Client: The target is the Co-chaperone DjlA N-terminal domain-containing protein from Maribacter.

Target sequence: MNFEISEKLAIVKVIDALIHADGIVHNGEIHAFGKLMKILDFDANFLIQARFLETEQSISMVRNFSQEKKDMLENLMAEMAKADGFVHQKEIDMMENVLSAIKLQMHSSV

Starting nanobody: QVQLVESGGGLVQAGGSLRLSCAASGSTSDIIIMGWYRQAPGKQRELVAAITSRGNIFYADSVKGRFTLSRDNAKNTVYLQMNSLKPEDTAVYYCNVISKGQYWGQGTQVTVSS

Co-folded model of the target and the binder:
């Protein structure tokens, strides 16, 4: 899985903005963000850069991903769900909000 | 794909000023962030200041009020005006550009003597 650096920043910004949208950061969201950092392989400086990007610009970039890049993002969400064998409800909610923001639906399995 | 040319470093007395510049060339239309990192001996490289393509500017707390970042869009060049320099600002300063990839300058030495 390989996103361009600018695409990684946009993904991180969108997720960070959704996590902080209500002013409360839940344990499940902290856990999900830790998984994201490992999967996308970024550090505190990268996070600082992502946080000062404009939210609307970052959403627009992710929405304009090719279908291939949207599929890669969906796979990233699936990797986050599997990273430690546990999935918090707040992780599921965050992933659904990301997919809704880019106009994709998470494929459900029974 | 992006080439960076840095200039403006050197030796200065504490309280003095320096202006760094970084000109980007090549595939510059996709640049989303330009800025500066620094690395002091034995320290990790740290983000000093950055500007987005939309004009948002970040400063590290250690340099706020003393350093000013600006961009000349026509020249794809960023400038770091460093005022009220302190010995702790001594480092190699690296230009950094983010577009499809991440690009670094070769670094310019800034030395602030007491």
């Amino acid at each position: 899985m390989n996103f361009e650096i600018s695409e990684k920043l946009a993904i991180v910004k969108v997720i960070d903005a959704l996590i902080h949208a209500d002013g409360i950061v839940h344990n499940g969201e902290i856990h999900a963000f830790g998984k994201l950092m490992k999967i996308l392989d970024f550090d505190a400086n990268f996070l600082i850069q992502a946080r000062f990007l404009e939210t609307e610009q970052s959403i627009s970039m992710v929405r304009n991903f090719s279908q291939e890049k949207k599929d890669m993002l969906e796979n990233l969400m699936a990797e986050m769900a599997k990273a430690d064998g546990f999935v918090h409800q707040k992780e599921i909610d965050m992933m659904e909000n990301v997919l809704s923001a880019i106009k994709l639906q998470m494929h459900s399995s029974v | 794909q992006v080439q960076l040319v840095e200039s403006g470093g050197g030796l200065v007395q504490a309280g003095g000023s320096l202006r760094l510049s970084c000109a980007a060339s090549g595939s510059t239309s996709d640049i989303i962030i330009m800025g500066w990192y620094r690395q002091a001996p034995g320290k990790q490289r740290e983000l000093v200041a950055a500007i987005t393509s939309r004009g948002n500017i970040f400063y590290a707390d250690s340099v706020k009020g003393r350093f000013t970042l600006s961009r000349d869009n026509a020249k794809n060049t960023v400038y770091l005006q460093m005022n009220s320099l302190k010995p702790e600002d001594t480092a190699v300063y690296y230009c950094n550009v983010i577009s499809k990839g991440q690009y670094w300058g070769q670094g310019t030495q800034v030395t602030v003597s007491s």

Consultant: Every structure and binding outcome here is predicted from modelled complexes, not measured.

Client: Numbering sequentially along each chain, binder N56 in CDR2 hydrogen-bonds to the target's F52 backbone and to E54, which it also packs against. What would you expect N56Y to do to binding?

Consultant: Probably weaken it greatly. No reliable complex is predicted. Asparagine's compact amide seems to suit two polar partners that a bulky tyrosine cannot serve in the same way.

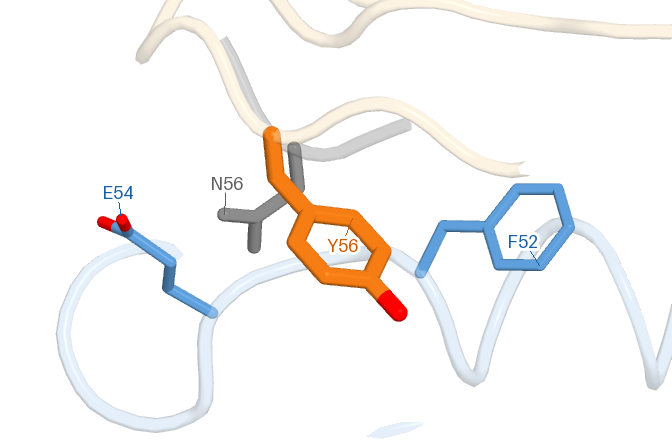
N56Y beside target F52 and E54, with the old side chain gray, the new one orange and target residues blue. Here and below, any dashes link polar atoms that lie close in one sampled model; some don't hold up in repeat predictions, and the text doesn't count them.

Client: Binder T52, also in CDR2, rests against target F52. Does the T52I variant lose predicted affinity?

Consultant: Yes, a great deal, and the model finds no convincing pose. Isoleucine replaces threonine's hydroxyl with a larger hydrocarbon group, possibly too much for this space.

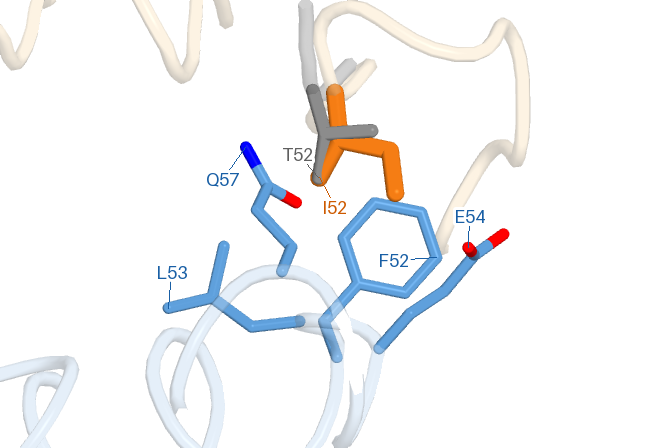
T52I near target F52, L53, E54 and Q57.

Client: In CDR3, binder K100 packs against target E4 and makes a backbone hydrogen bond with I5. Describe the change in predicted affinity from K100E.

Consultant: It falls sharply, with no dependable pose. Reversing the charge puts one glutamate beside another, so repulsion is a plausible cause.

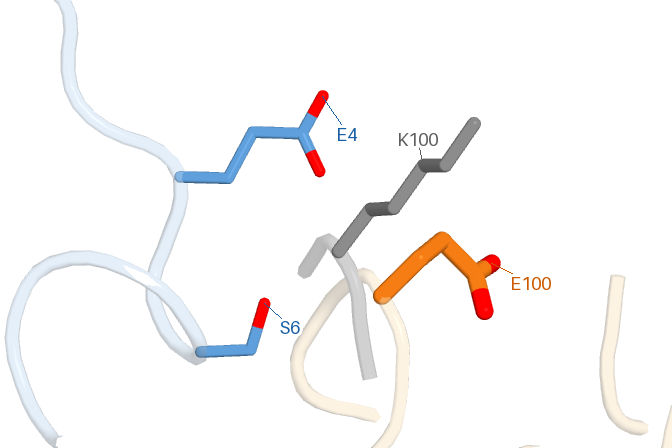
K100E with target E4 and S6.

Client: Binder Q102 in CDR3 only grazes target I5 and Q49. Is predicted binding lower or higher after Q102S?

Consultant: Neither; essentially the same. Serine brushes I5 and F46. Elsewhere, binder R54 gains a salt bridge to target E54 and binder I98 meets Q49, with no net benefit. Position 102 looks peripheral, and we keep the starting design.

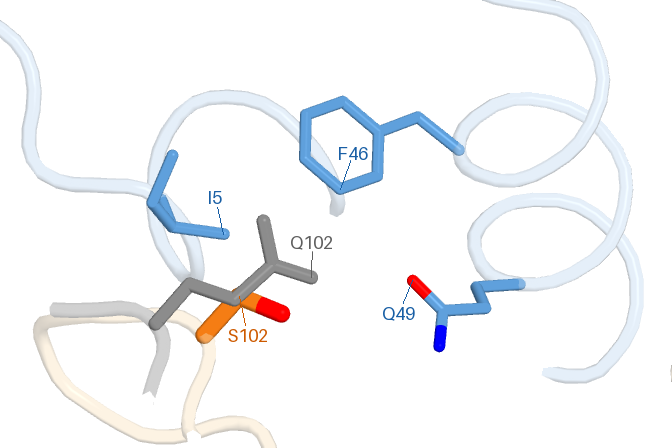
Q102S near target I5, F46 and Q49.

Client: Binder I32 in CDR1 lies against target S6. What would you expect from I32M?

Consultant: Probably no real difference, so it is not kept. The longer methionine also reaches target L53 and M61, and binder Q102 settles against I5, but binder S99 loses its backbone-to-backbone bond with S6. These effects may cancel.

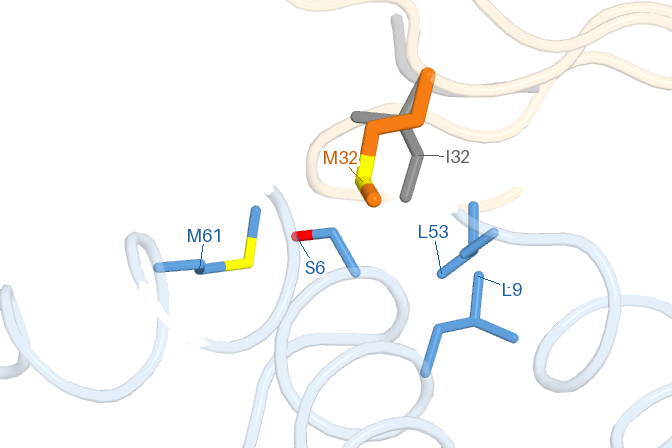
I32M among target S6, L9, L53 and M61.

Client: The next candidate combines R54S and S99I. Binder R54 in CDR2 packs against target E54 and Q57, while S99 in CDR3 makes two hydrogen bonds to S6 through its backbone. Does it lose predicted affinity?

Consultant: Yes, heavily, leaving no credible pose. Losing arginine's packing could matter, or a branched isoleucine could crowd the backbone pairing. This candidate alone cannot separate the two.

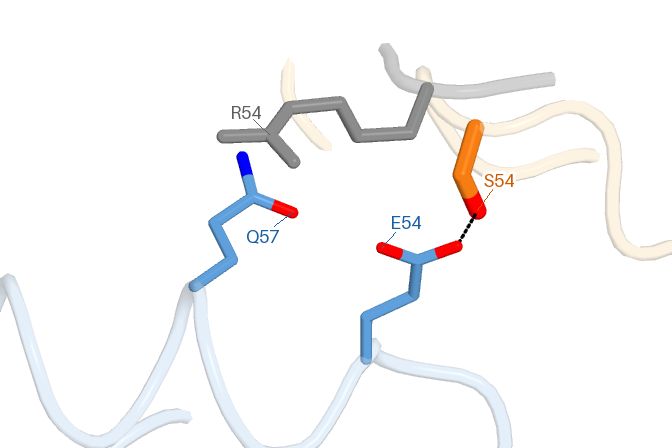
R54S, one of the two changes, with target E54 and Q57.

Client: Back to binder K100, beside target E4 and bonded to the I5 backbone. How does predicted affinity respond to K100N?

Consultant: It drops steeply, and the pose is uncertain. Asparagine is neutral, so repulsion cannot explain both failures here. Lysine's positive charge, its long reach along E4, or both seem to be needed.

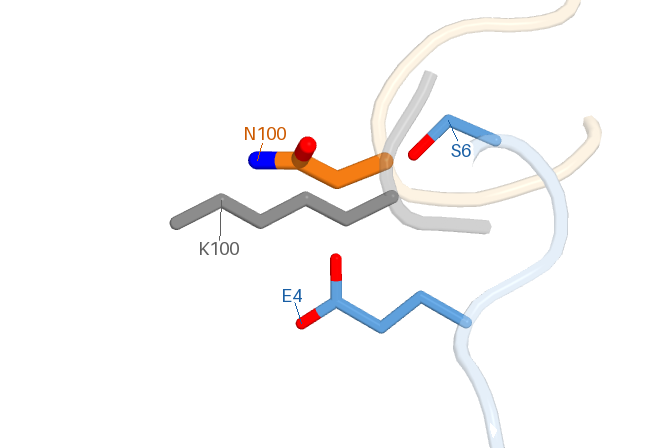
K100N with target E4 and S6.

Client: Binder I32 touches target S6, and F58 in CDR2 packs against target I48 and F52. Is predicted binding lower or higher after I32L with F58Y?

Consultant: Higher, making this the best design so far. Leucine touches S6, L9, L53 and M61, while tyrosine keeps the ring's contacts with I48 and F52. Binder T52 also gains target L53, and Q102 gains I5. Fuller coverage of a hydrophobic patch may help, but neither change can be credited separately. Both carry forward.

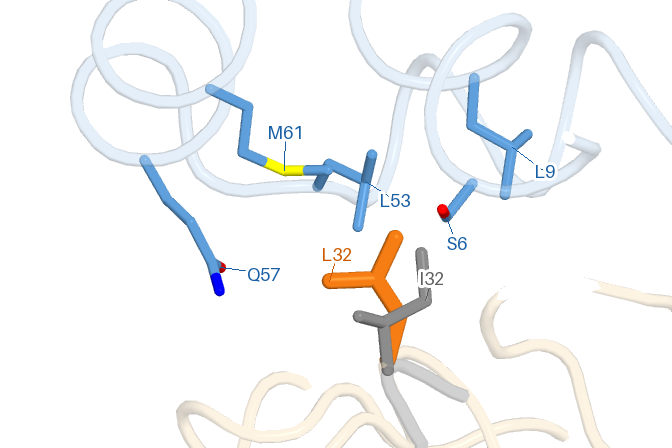
I32L, one of the two changes, among target S6, L9, L53, Q57 and M61.

Client: On that design, binder R54 packs against target E54 and Q57. What would you expect R54S alone to do?

Consultant: Probably nothing much. Serine still touches E54 but no longer packs on Q57, and binder R45 loses a backbone hydrogen bond to target N45. Arginine stays, though it looks dispensable. That points to S99I in the earlier failed pair, allowing for the different background.

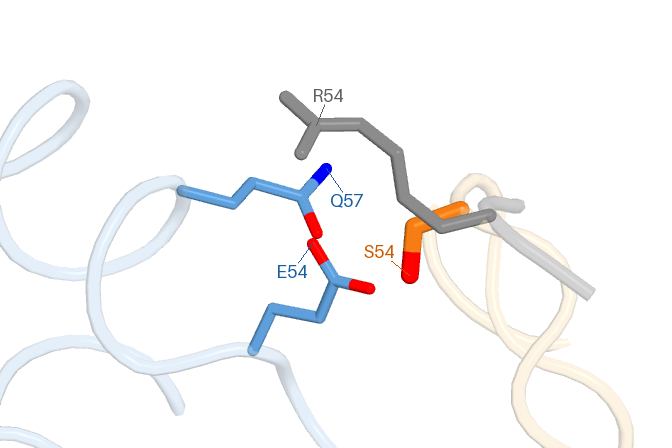
R54S beside target E54 and Q57.

Client: Binder S53 in CDR2 hydrogen-bonds to target Q57, and N96 in CDR3 to Q49. Does a variant with S53Y and N96L lose predicted affinity?

Consultant: Yes, by a wide margin, and no trustworthy complex emerges. Tyrosine may be too large beside Q57, and leucine's side chain cannot hydrogen-bond to Q49. Either or both could be responsible.

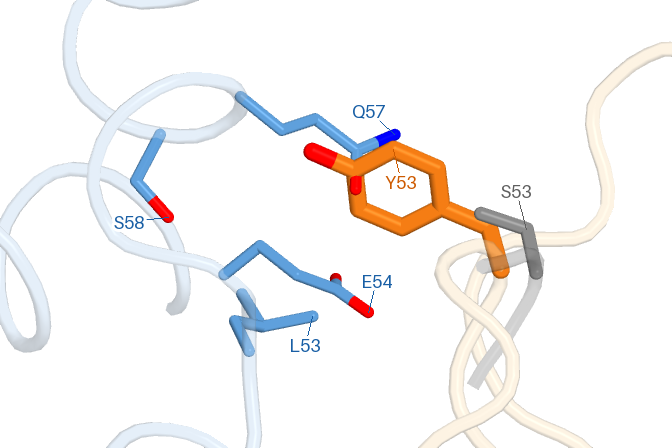
S53Y, with the variant laid onto the earlier design's pose, near target L53, E54, Q57 and S58.

Client: Binder I57 in CDR2 makes only glancing contact with target F52. Describe the change in predicted affinity from I57D.

Consultant: It falls. Aspartate grazes F52 just as lightly, so the contacts do not explain the loss. A charge here might unsettle the loop between the interface residues N56 and Y58.

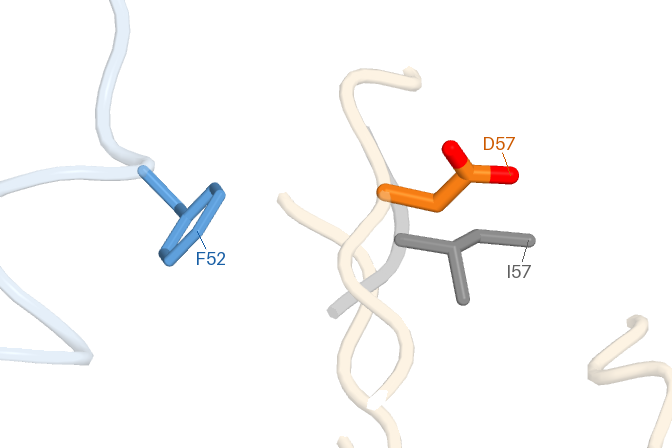
I57D next to target F52.

Client: Binder S53 has that hydrogen bond to target Q57. Is predicted binding lower or higher after S53N?

Consultant: Higher, and it joins the best design so far. Asparagine keeps the bond, perhaps with better geometry. Binder L47 gains packing on target N45 and Q49, and binder R54 forms a salt bridge with E54. Meanwhile, binder L32 loses M61, T52 loses L53, and N96 loses its bond to Q49. With so many shifts, the source of the gain is unclear.

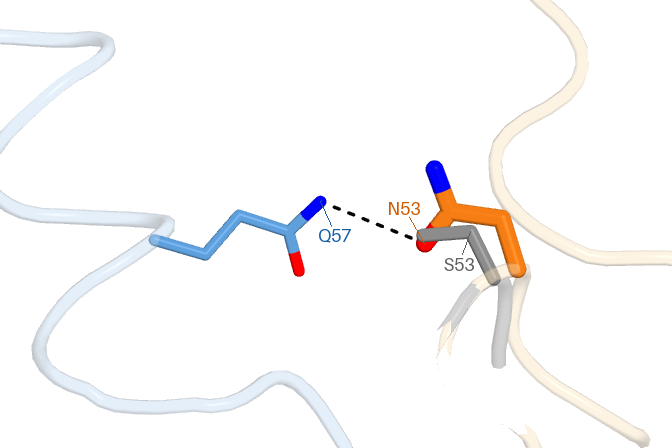
S53N with target Q57.

Client: Binder I98 in CDR3 packs against target I5 and L9. What would you expect from I98L?

Consultant: Probably stronger binding, so it too carries forward. Leucine keeps both hydrophobic partners, and its different branching may let its neighbours seat better. Binder L32 regains M61, I33 reaches L9 and A50 meets Q49, although L47 leaves I48 and S99 drops one of its bonds to S6.

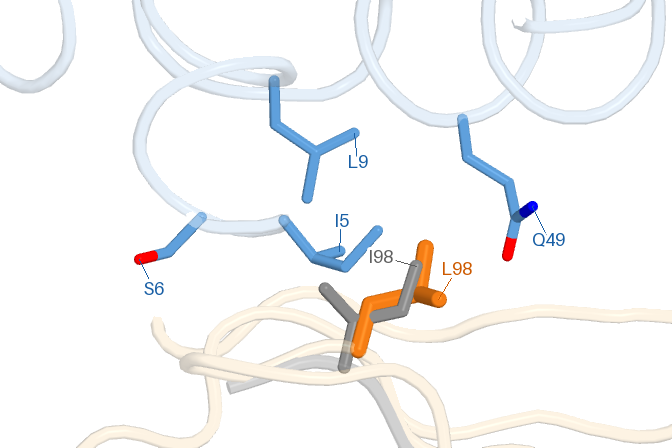
I98L among target I5, S6, L9 and Q49.

Client: In the best design so far, binder T52 packs against target F52 and L53. Does the T52S variant lose predicted affinity?

Consultant: Yes. Serine only skims those two residues, and binder A50 loses Q49 while L98 picks it up. Threonine's methyl group apparently supplies useful packing. Since isoleucine also fared badly, the site seems to require a close match in size.

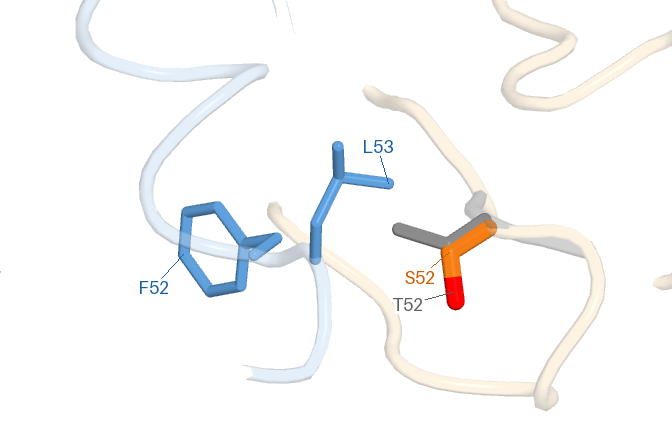
T52S beside target F52 and L53.

Client: Binder S99 pairs its backbone with that of target S6. Describe the change in predicted affinity from S99R.

Consultant: It falls a long way, with no reliable pose. Arginine has the same backbone groups, so the likelier problem is its large side chain, as suspected for isoleucine, where the two chains come close.

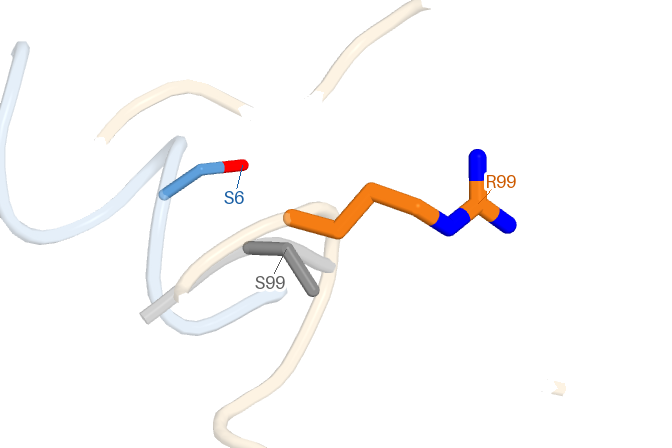
S99R with target S6.

Client: Binder T52 packs on target F52 and L53, while N96 now hardly contacts Q49. Is predicted binding lower or higher after T52F with N96L?

Consultant: Much lower, and the model cannot place the binder with confidence. A phenyl ring could overfill the space at binder position 52. However, N96L has appeared in two failed pairs and never alone, so its share is unresolved.

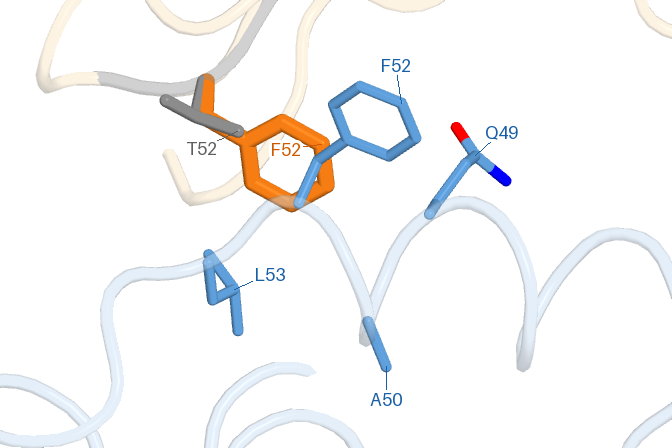
T52F, with the variant laid onto the earlier design's pose, near target Q49, A50, F52 and L53.

Client: Binder Q102 just brushes target I5 in the best design so far. What would you expect from Q102S on this background?

Consultant: Probably nothing. Serine makes the same faint contact, again suggesting that this position contributes little. Glutamine stays.

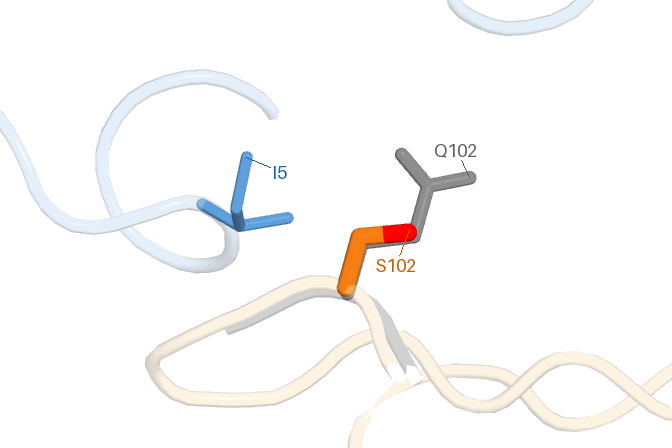
Q102S near target I5.

Client: Consider T52F with Y58M. Binder T52 contacts target F52 and L53, and Y58 contacts I48 and F52. Does this candidate lose predicted affinity?

Consultant: Yes, and the nanobody is modelled in a different pose. Its new phenylalanine lies against target E74, M77, A78 and L99, and the methionine against K82. Added bulk at 52, loss of the ring at 58, or both may disfavor the original site. The new contacts belong to another surface, and the candidate is set aside.

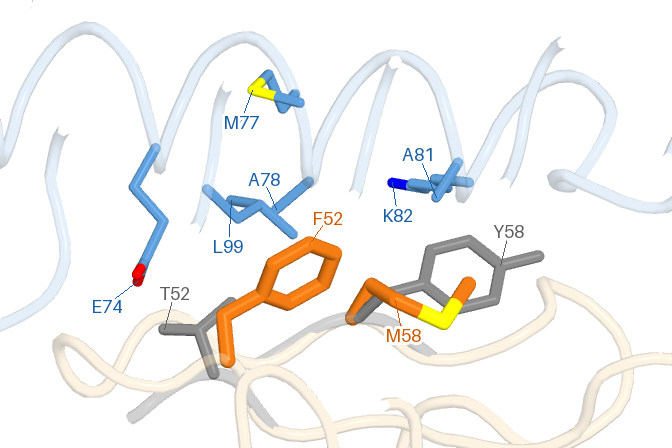
T52F and Y58M, with the old binder laid onto the new pose, near target E74, M77, A78, A81, K82 and L99.

Client: Binder S99 holds its backbone hydrogen bond with target S6. Describe the change in predicted affinity from S99A.

Consultant: It holds steady, and alanine preserves the bond. Serine is retained, but its hydroxyl seems unnecessary. Together with the isoleucine and arginine candidates, this suggests that small size is what counts.

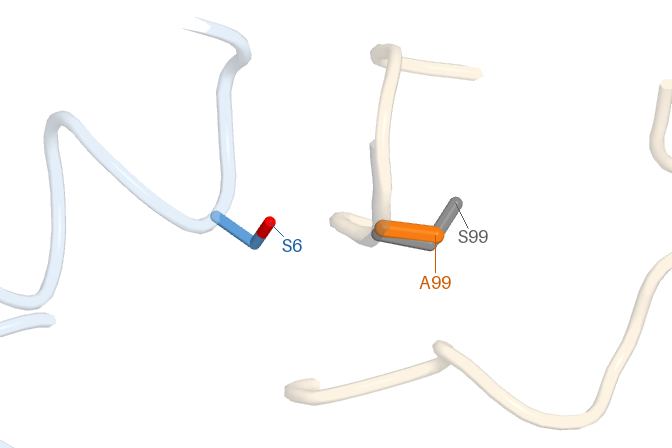
S99A with target S6.

Client: Which design is best overall?

Consultant: The one carrying I32L, S53N, F58Y and I98L. Its predicted binding is far better than the starting design's, and its interface is modelled with confidence.

Final sequence: QVQLVESGGGLVQAGGSLRLSCAASGSTSDILIMGWYRQAPGKQRELVAAITNRGNIYYADSVKGRFTLSRDNAKNTVYLQMNSLKPEDTAVYYCNVLSKGQYWGQGTQVTVSS

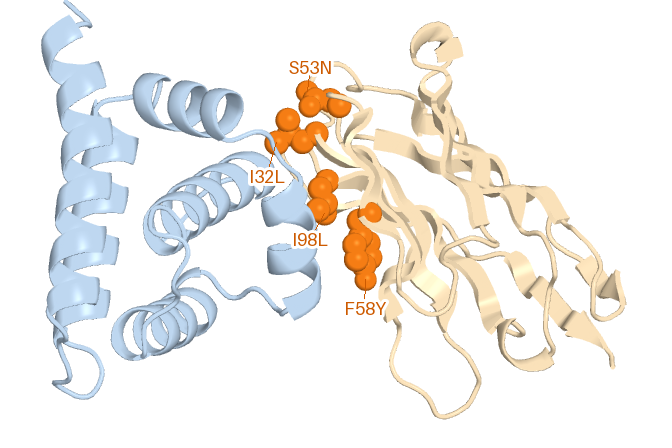
The whole final complex, with the target pale blue, the binder pale orange and side chains that differ from the start as orange spheres.

Client: What does this target want from a binder?

Consultant: The predictions favor close hydrophobic packing over target I5, L9, L53 and M61, supplied by binder L32, I33 and L98. Leucine beats isoleucine at 98, while its benefit at 32 is seen only alongside F58Y. An aromatic ring at binder 58 covers target I48 and F52, and threonine fits best among the residues tried at binder 52. Binder Y37, L47 and A50 surround target Q49, though none is varied here.

Around that core, the predictions favor asparagine at binder 53 for target Q57, asparagine at 56 for the target F52 backbone, and lysine at 100 beside E4. Serine or alanine at 99 leaves room for the backbone pairing with target S6. Binder positions 54 and 102 tolerate serine.

They disfavor larger or smaller side chains at binder 52, bulk at 56 or 99, aspartate at 57, and glutamate or asparagine at 100. S53Y, N96L and Y58M remain suspect, having appeared only in losing pairs. Overall, the predicted gains come from conservative changes that preserve each residue's character while refining its fit.